Nanobody design against N-ethylmaleimide-sensitive factor attachment protein, beta b

The target is this protein from Euteleostomi, or possibly one domain of it: CVCVCVCVCVCQVATNTMDNPLLKYNAKEYFFKASLCHFIVDELNAKLAIEKYEEMFPAFADSRECKLLKKLLDAHEEQNCEAFTEAVKEFDSISRLDQWLTTMLLRIKKTIQGDAGDLK

The starting nanobody, numbered sequentially along its chain: QVQLVESGGGSVQAGGSLRLSCAASGYTGGLLFMGWFRQAPGKEREGVAALDMLLDRTYYADSVKGRFTVSLDNAKNTVYLQMNSLKPEDTALYYCAADGLGGRGYHYFGLAHYWGQGTQVTVSA

Predicted starting complex, target first:
């Protein structure tokens, strides 16, 4: 699966970036993408990863990316497809999603089970 | 590889209704947009309706707004096109199309990566 291969590579880049002072300024984006890779696995994996990343890089906790991830986790736990979609819309309106992020977020959205099916 | 199979075409009198279905199979997790195109004899293929799978936005050609509705059944990986108040000018071969690459709607290119075989819709006066 293409998504699995991409997820593994992104996670490895994020880890390597933290060990390089010159690349540290881009760590926020790598941790964001790595967290989404964990989210593909399951909610618990994502939560544990995000907690670890906040500890490793405290500035991540205040980022728009981390705030989005927490909103997505809340929506996913509640099986609330509308809340998930609205959070992504808000993020996309400020920072356009690239292809990779769009694909990952769609994959996660498709795993939601809830009462939202009749609304789409 | 993704396969798209259309169904629901046929003949109907003007003012009538038809519902087209497009079942997607294979690896569908990367599909960002699904939609409908049509081609009438002697004309270029044109976009009819599309659905943004992530943001749940729908798009319609001006000629079909208010008459056609696109929808998705996630459980069956099936996209529908409900066509109401049909006119003879709606007569065309209707294609289901899907794109897994970074387009933001069918308007930009008409270059969807995956296409079905098409289903004929004929509207008689």
């Amino acid at each position: 699966c293409v998504c699995v291969c991409v997820c593994v590579c992104v996670c490895q880049v994020a880890t390597n970036t933290m060990d390089n002072p010159l690349l540290k300024y881009n760590a926020k984006e790598y941790f964001f993408k790595a967290s989404l890779c964990h989210f593909i696995v399951d909610e618990l994996n994502a939560k544990l990863a995000i907690e670890k990343y906040e500890e490793m890089f405290p500035a991540f906790a205040d980022s728009r990316e981390c705030k989005l991830l927490k909103k997505l986790l809340d929506a996913h736990e509640e099986q609330n497809c509308e809340a998930f979609t609205e959070a992504v819309k808000e993020f996309d309106s400020i920072s356009r999603l690239d292809q990779w992020l769009t694909t990952m977020l769609l994959r996660i959205k498709k795993t939601i089970q809830g009462d939202a099916g009749d609304l789409k | 590889q993704v396969q798209l199979v259309e169904s629901g075409g046929g003949s109907v009198q003007a003012g009538g209704s038809l519902r087209l279905s497009c079942a997607a199979s294979g690896y569908t997790g990367g599909l960002l947009f699904m939609g409908w195109f049509r081609q009438a004899p002697g004309k270029e293929r044109e976009g009819v309706a599309a659905l943004d799978m992530l943001l749940d936005r729908t798009y319609y050609a001006d000629s079909v707004k208010g008459r056609f509705t696109v929808s998705l059944d996630n459980a069956k990986n099936t996209v529908y096109l409900q066509m109401n108040s049909l006119k003879p000018e709606d007569t065309a071969l209707y294609y289901c199309a899907a794109d897994g690459l970074g387009g933001r709607g069918y308007h930009y290119f008409g270059l969807a990566h995956y296409w079905g075989q098409g289903t004929q819709v004929t509207v008689s006066a």

All structures and binding outcomes here are computed predictions rather than measurements.

Variant 1. We begin with three replacements in the nanobody: leucine 32 to isoleucine in CDR1, and leucine 101 to arginine and glycine 102 to arginine in CDR3. Leu32 rests against the target's Thr102 and Leu106, Leu101 grazes its Gln99, and the Gly102 backbone hydrogen-bonds to that glutamine. In the model, this set appears to enhance binding over the starting design, so it becomes our reference, the best design so far. Ile32 and Arg101 keep their predecessors' contacts. Arg102 gives up the Gln99 bond but forms a salt bridge with target Asp92, bonds to the Leu97 backbone and packs against Thr102, despite the like charge of Arg96 nearby. That reach may explain the gain, though no replacement is tested alone.

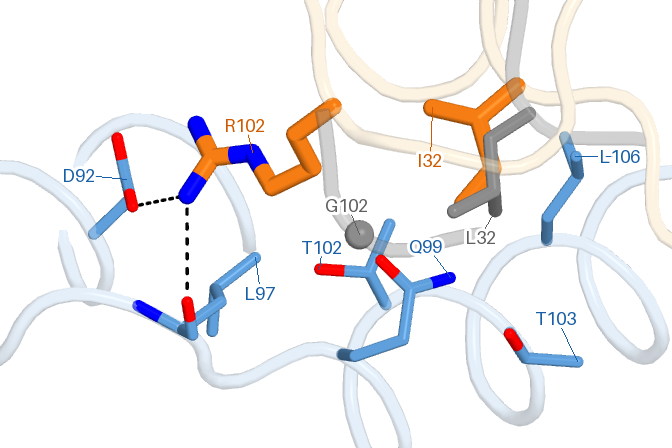
Leucine 32 to isoleucine and glycine 102 to arginine, with old side chains gray, new ones orange, and target residues including Asp92, Thr102 and Leu106 blue. Here and below, any dashes link polar atoms that lie close in one sampled model; the text counts only contacts that most of the models share.

Variant 2. Next come leucine 31 to arginine and, in CDR2, leucine 55 to tyrosine. Leu31 only brushes target Leu106, while Leu55 sits against the helical target residues Val88 and Lys89. The predicted effect on binding is strongly detrimental, and the reference stays. No reliable pose emerges, so we have no new contacts to read. An aromatic ring may be too bulky at 55, but the new charge could also be responsible.

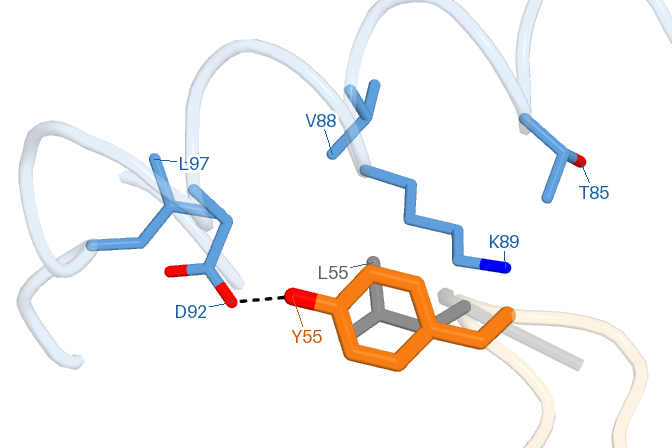
Leucine 55 to tyrosine, with target Val88, Lys89 and Asp92.

Variant 3. Now we take methionine 53 to leucine, glycine 100 to threonine and leucine 111 to glutamate. The backbones of Met53 and Gly100 hydrogen-bond to target Lys109 and Gln99 respectively, and Leu111 has no lasting contact. The prediction flags a possible affinity gain, and all three are carried forward. Both backbone bonds persist and Glu111 also stays clear of the target, so the contacts do not explain the improvement.

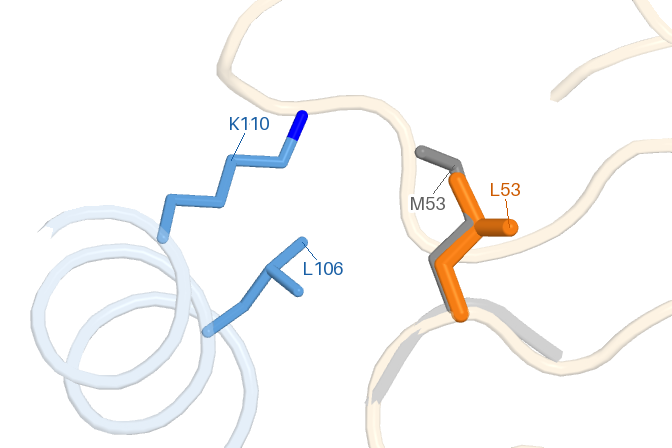
Methionine 53 to leucine, with target Leu106 and Lys110.

Variant 4. Here is a single replacement, isoleucine 32 to threonine, where Ile32 lies against target Thr102 and Leu106. As modeled, it appears to impair binding, and we keep isoleucine. Thr32 holds on to Thr102 but loses Leu106, probably because a smaller, more polar side chain covers that leucine poorly. The nanobody's Tyr27 and Met34 pick up contacts with the target's C-terminal tail, evidently without making up the loss.

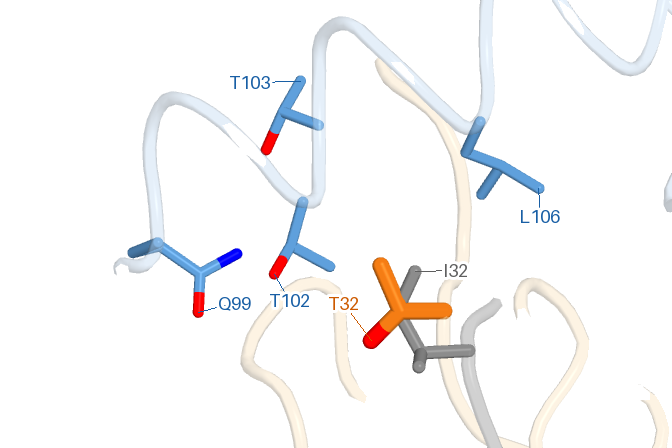
Isoleucine 32 to threonine, with target Thr102 and Leu106.

Variant 5. In CDR3 we change tyrosine 106 to isoleucine and phenylalanine 109 to proline. Neither original residue touches the target consistently. The computed effect on binding is favorable, and this becomes the reference. The new residues stay off the target too. Elsewhere, the nanobody's Tyr27 bonds to the backbone of target Gly117 and joins Met34 against target Leu119, while its Asn74 loses a bond to target Gln113. A change in loop shape might be the cause. The tail contacts are an uncertain explanation, since they also appear in variant 4.

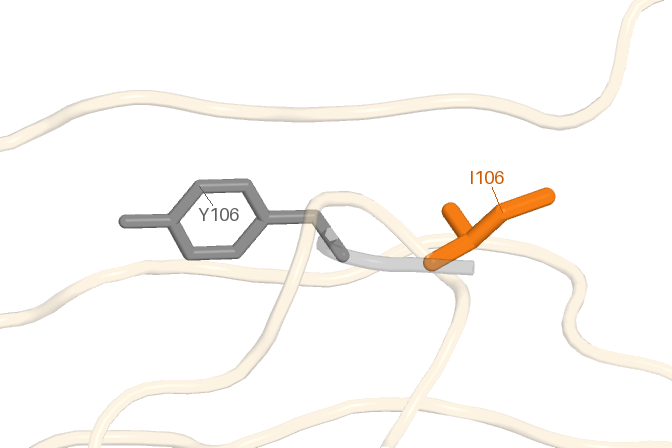
Tyrosine 106 to isoleucine, with the old nanobody laid onto the new pose and no target residue near enough to draw.

Variant 6. We try leucine 31 to methionine with leucine 55 to glutamine. Leu31 skims target Leu106 and Leu119, and Leu55 leans on target Val88 and Lys89. The model flags a possible large affinity loss, so both leucines remain. Gln55 keeps Lys89 and hydrogen-bonds to target Asp92, but lets go of Val88. Met31 only grazes Leu106, and the tail contacts of Tyr27 and Met34 disappear. A polar bond is plausibly a poor trade for covering the valine, although the two replacements cannot be separated.

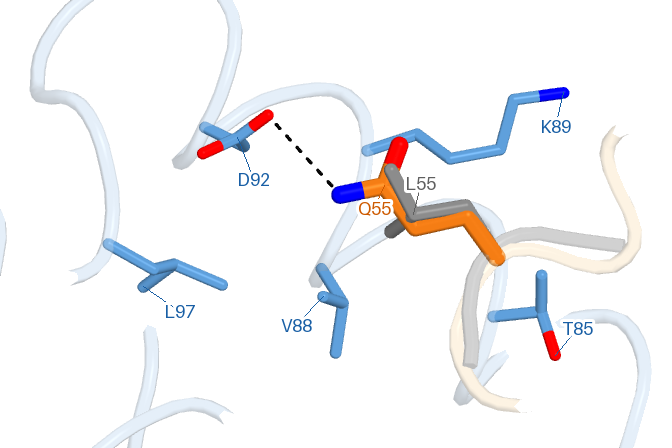
Leucine 55 to glutamine, with target Val88, Lys89 and Asp92.

Variant 7. The next pair is tyrosine 27 to leucine and leucine 54 to threonine. Tyr27 engages the tail at target Gly117 and Leu119. Leu54 nestles among target Val88, Thr102, Leu105 and Leu106, with its backbone bonded to Lys109. In the model, the pair appears to impair binding severely, and the reference stands. Leu27 has no stable contact. Thr54 keeps Thr102, Leu106 and Lys109 and adds a bond to the Thr102 backbone, but no longer reaches Val88 or Leu105. New hydrogen bonds from the nanobody's Thr28 and Gly29 do not compensate. An underfilled hydrophobic patch is a likely cause, though losing Tyr27 may contribute.

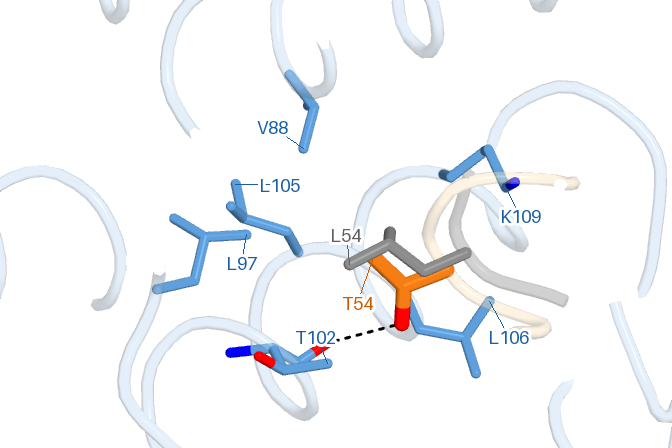
Leucine 54 to threonine, with target Val88, Thr102, Leu105 and Leu106.

Variant 8. Staying in CDR2, we take aspartate 56 to tyrosine and arginine 57 to aspartate. Asp56 rests on target Thr85 and forms salt bridges with Lys109 and Lys120, while Arg57 sits near the like-charged target Lys89. The predicted effect on binding is detrimental, and neither is kept. Asp57 does pair with Lys89, but Tyr56 merely lies against Lys109. The pose shifts, pulling Ile32 off target Leu106 and Tyr27 off the tail. The acid at 56 may be worth more than resolving the repulsion next door.

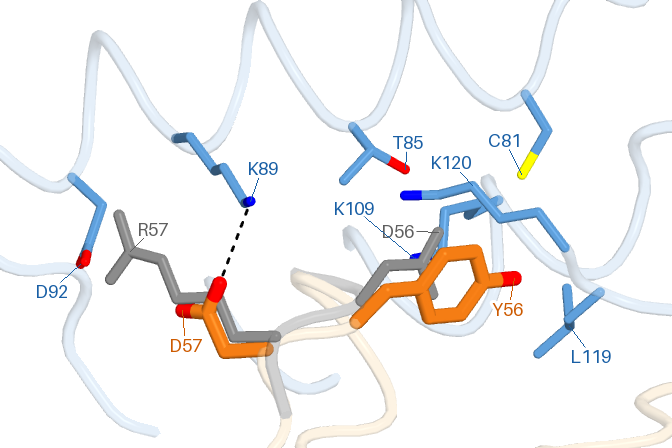
Aspartate 56 to tyrosine and arginine 57 to aspartate, with target Thr85, Lys89, Lys109 and Lys120.

Variant 9. Consider arginine 104 to tyrosine in CDR3. Arg104 pairs with target Asp92 in the starting design, but has no persistent contact in the reference. The prediction points to little or no change in affinity, and we retain arginine. Tyr104 settles against Arg96 in a target loop, a contact that seems too peripheral to matter much.

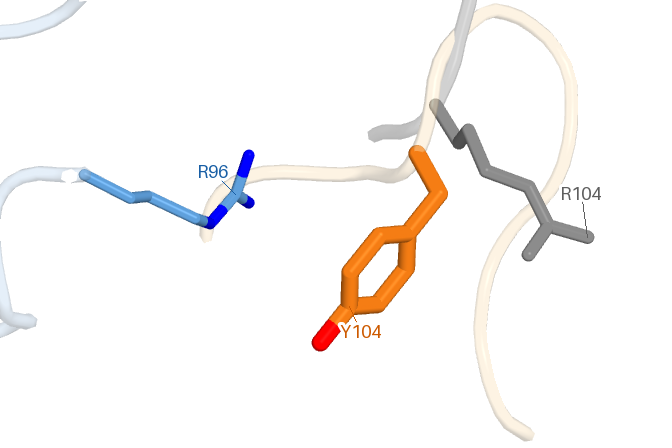
Arginine 104 to tyrosine, with target Arg96.

Variant 10. Back in CDR1, we change glycine 30 to aspartate. Gly30 makes only glancing contact with target Leu106 and Lys110. As modeled, the replacement appears to enhance binding, giving us a new reference. Asp30 forms a salt bridge with target Arg107, and the backbones of the nanobody's Gly29 and Gly103 bond to target Lys110 and Arg96 respectively. An acid probably suits this positively charged stretch of helix. Notice that Tyr27 loses its grip on the tail, which suggests that grip is dispensable.

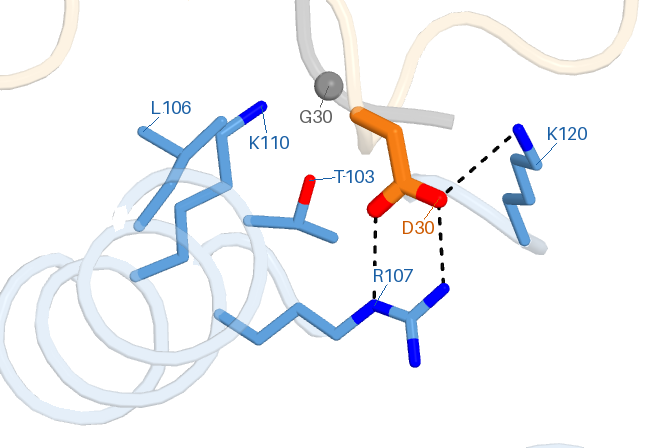
Glycine 30 to aspartate, with target Leu106, Arg107 and Lys110.

Variant 11. We combine glycine 29 to arginine, leucine 53 to tyrosine and leucine 54 to glutamine. The Gly29 backbone bonds to target Lys110, the backbones of both leucines bond to target Lys109, and Leu54 fills the hydrophobic patch. The computed effect on binding is strongly detrimental, so the reference holds. The model cannot place this variant with confidence. A polar group in the patch, extra bulk at 53 or a positive charge near Lys110 could each be to blame.

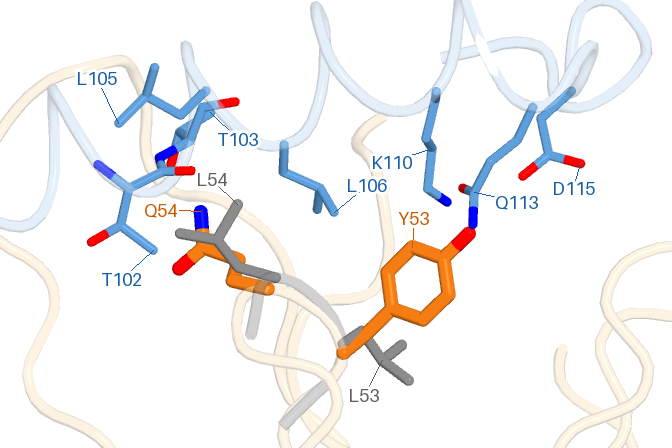
Leucine 53 to tyrosine and leucine 54 to glutamine, laid onto the earlier design's pose, with target Thr102, Leu105, Leu106 and Lys110.

Variant 12. Three neighbors change together: leucine 53 to alanine, leucine 54 to glycine and leucine 55 to isoleucine. Between them, these leucines bond to target Lys109 and cover the surface from Val88 and Lys89 across to Leu106. The prediction flags a possible steep drop in affinity, and we discard the variant. There is no trustworthy pose. Removing so much nonpolar surface, particularly at 54, plausibly leaves the loop without an anchor.

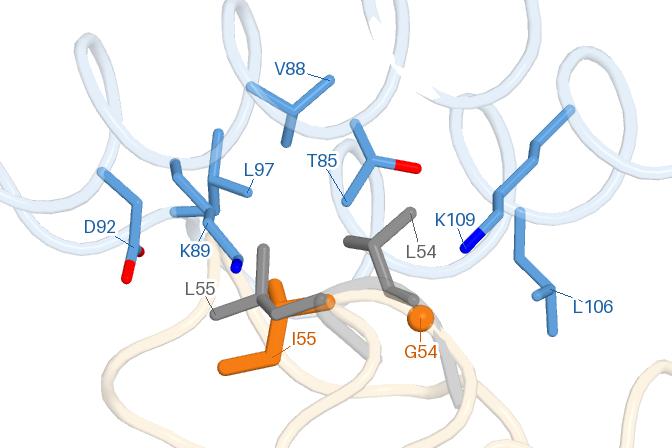
Leucine 54 to glycine and leucine 55 to isoleucine, laid onto the earlier design's pose, with target Val88, Lys89, Leu106 and Lys109.

Variant 13. Now we pair leucine 55 to tyrosine with aspartate 56 to tyrosine. Leu55 covers target Val88 and Lys89, and Asp56 touches target Thr85 and pairs with Lys109. In the model, this appears to impair binding greatly, and the reference is unchanged. Again no dependable pose emerges. Crowding and the loss of the acid are both plausible causes, consistent with variants 2 and 8, though neither tyrosine is tested alone.

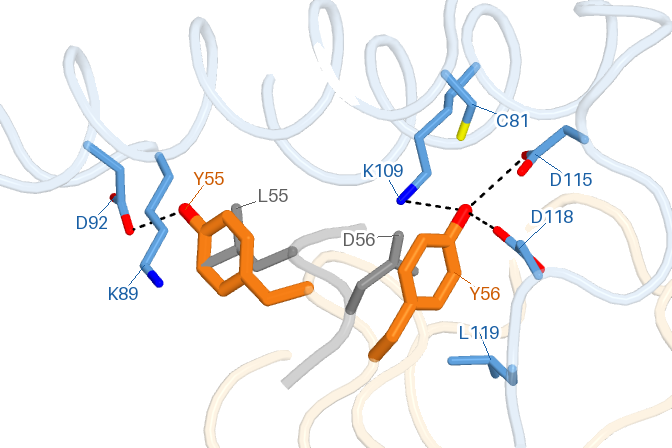
Leucine 55 to tyrosine and aspartate 56 to tyrosine, with target Lys89, Asp92 and Lys109.

Variant 14. We take aspartate 30 to glutamine, at the position that pairs with target Arg107. The predicted effect on binding is detrimental, so aspartate stays. Gln30 packs against target Thr103 and Leu106 and bonds to Lys110 and the Leu119 backbone. However, the salt bridge is gone, as is the bond from the nanobody's Gly29 to Lys110. Since aspartate outperforms both glycine and glutamine, charge seems to count for more here than broader contact.

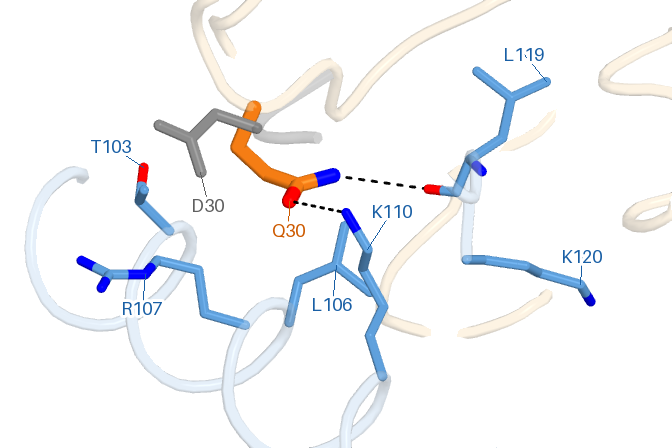
Aspartate 30 to glutamine, with target Thr103, Leu106, Arg107 and Lys110.

Variant 15. Here we change leucine 55 to valine, where Leu55 rests on target Val88 and Lys89. The model flags a possible affinity loss, and leucine is retained. Val55 touches the same residues, so the contacts alone do not explain it. Perhaps the shorter, beta-branched side chain fits less snugly, which would make shape matter as well as hydrophobicity.

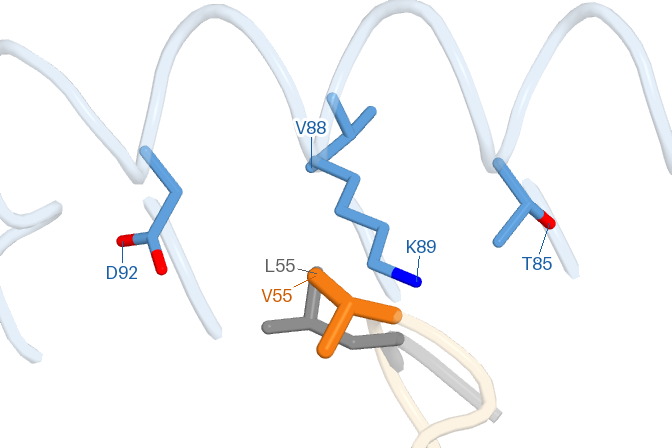
Leucine 55 to valine, with target Val88 and Lys89.

The best design overall is variant 10, which also carries the replacements from variants 1, 3 and 5. Its modeled interface is confident, and it is predicted to bind far better than the starting nanobody.

Its sequence is: QVQLVESGGGSVQAGGSLRLSCAASGYTGDLIFMGWFRQAPGKEREGVAALDLLLDRTYYADSVKGRFTVSLDNAKNTVYLQMNSLKPEDTALYYCAADTRRGRGIHYPGEAHYWGQGTQVTVSA

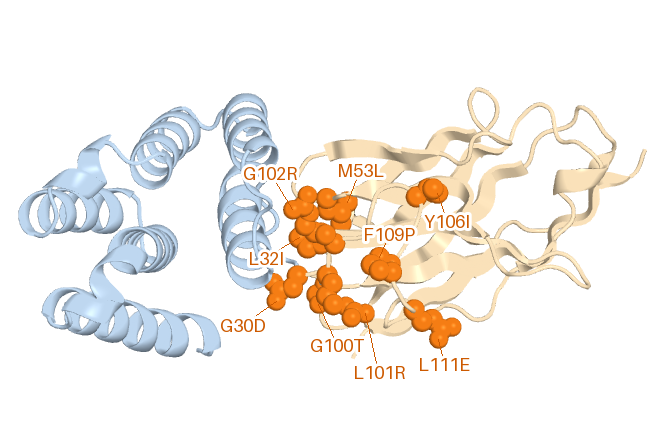
The whole final complex, with the target pale blue, the nanobody pale orange, and side chains that differ from the start as orange spheres.

So what does this target want? The predictions favor nonpolar side chains on the helical surface formed by its Val88, Thr102, Leu105 and Leu106. The nanobody's Leu54 sits at the center, with Leu55 covering target Val88 and Lys89, and Ile32 covering target Thr102 and Leu106. Every variant that changes 54 or 55 fares worse, although only valine at 55 is tested alone.

Around that core, the predictions favor complementary charges: Asp30 facing target Arg107, Asp56 facing target Lys109, and Arg102 facing target Asp92. The evidence is most direct for Asp30. Backbone hydrogen bonds complete the interface, from the nanobody's Gly29 to target Lys110, Leu53 and Leu54 to Lys109, Thr100 to Gln99, and Gly103 to Arg96.

The predictions argue against smaller or polar side chains at nanobody positions 32, 54 and 55, tyrosine at 55 or 56, and giving up either aspartate. Extra contacts with the target's tail or its Arg96 bring no dependable predicted gain, and are best not pursued at the expense of the hydrophobic core or its flanking salt bridges.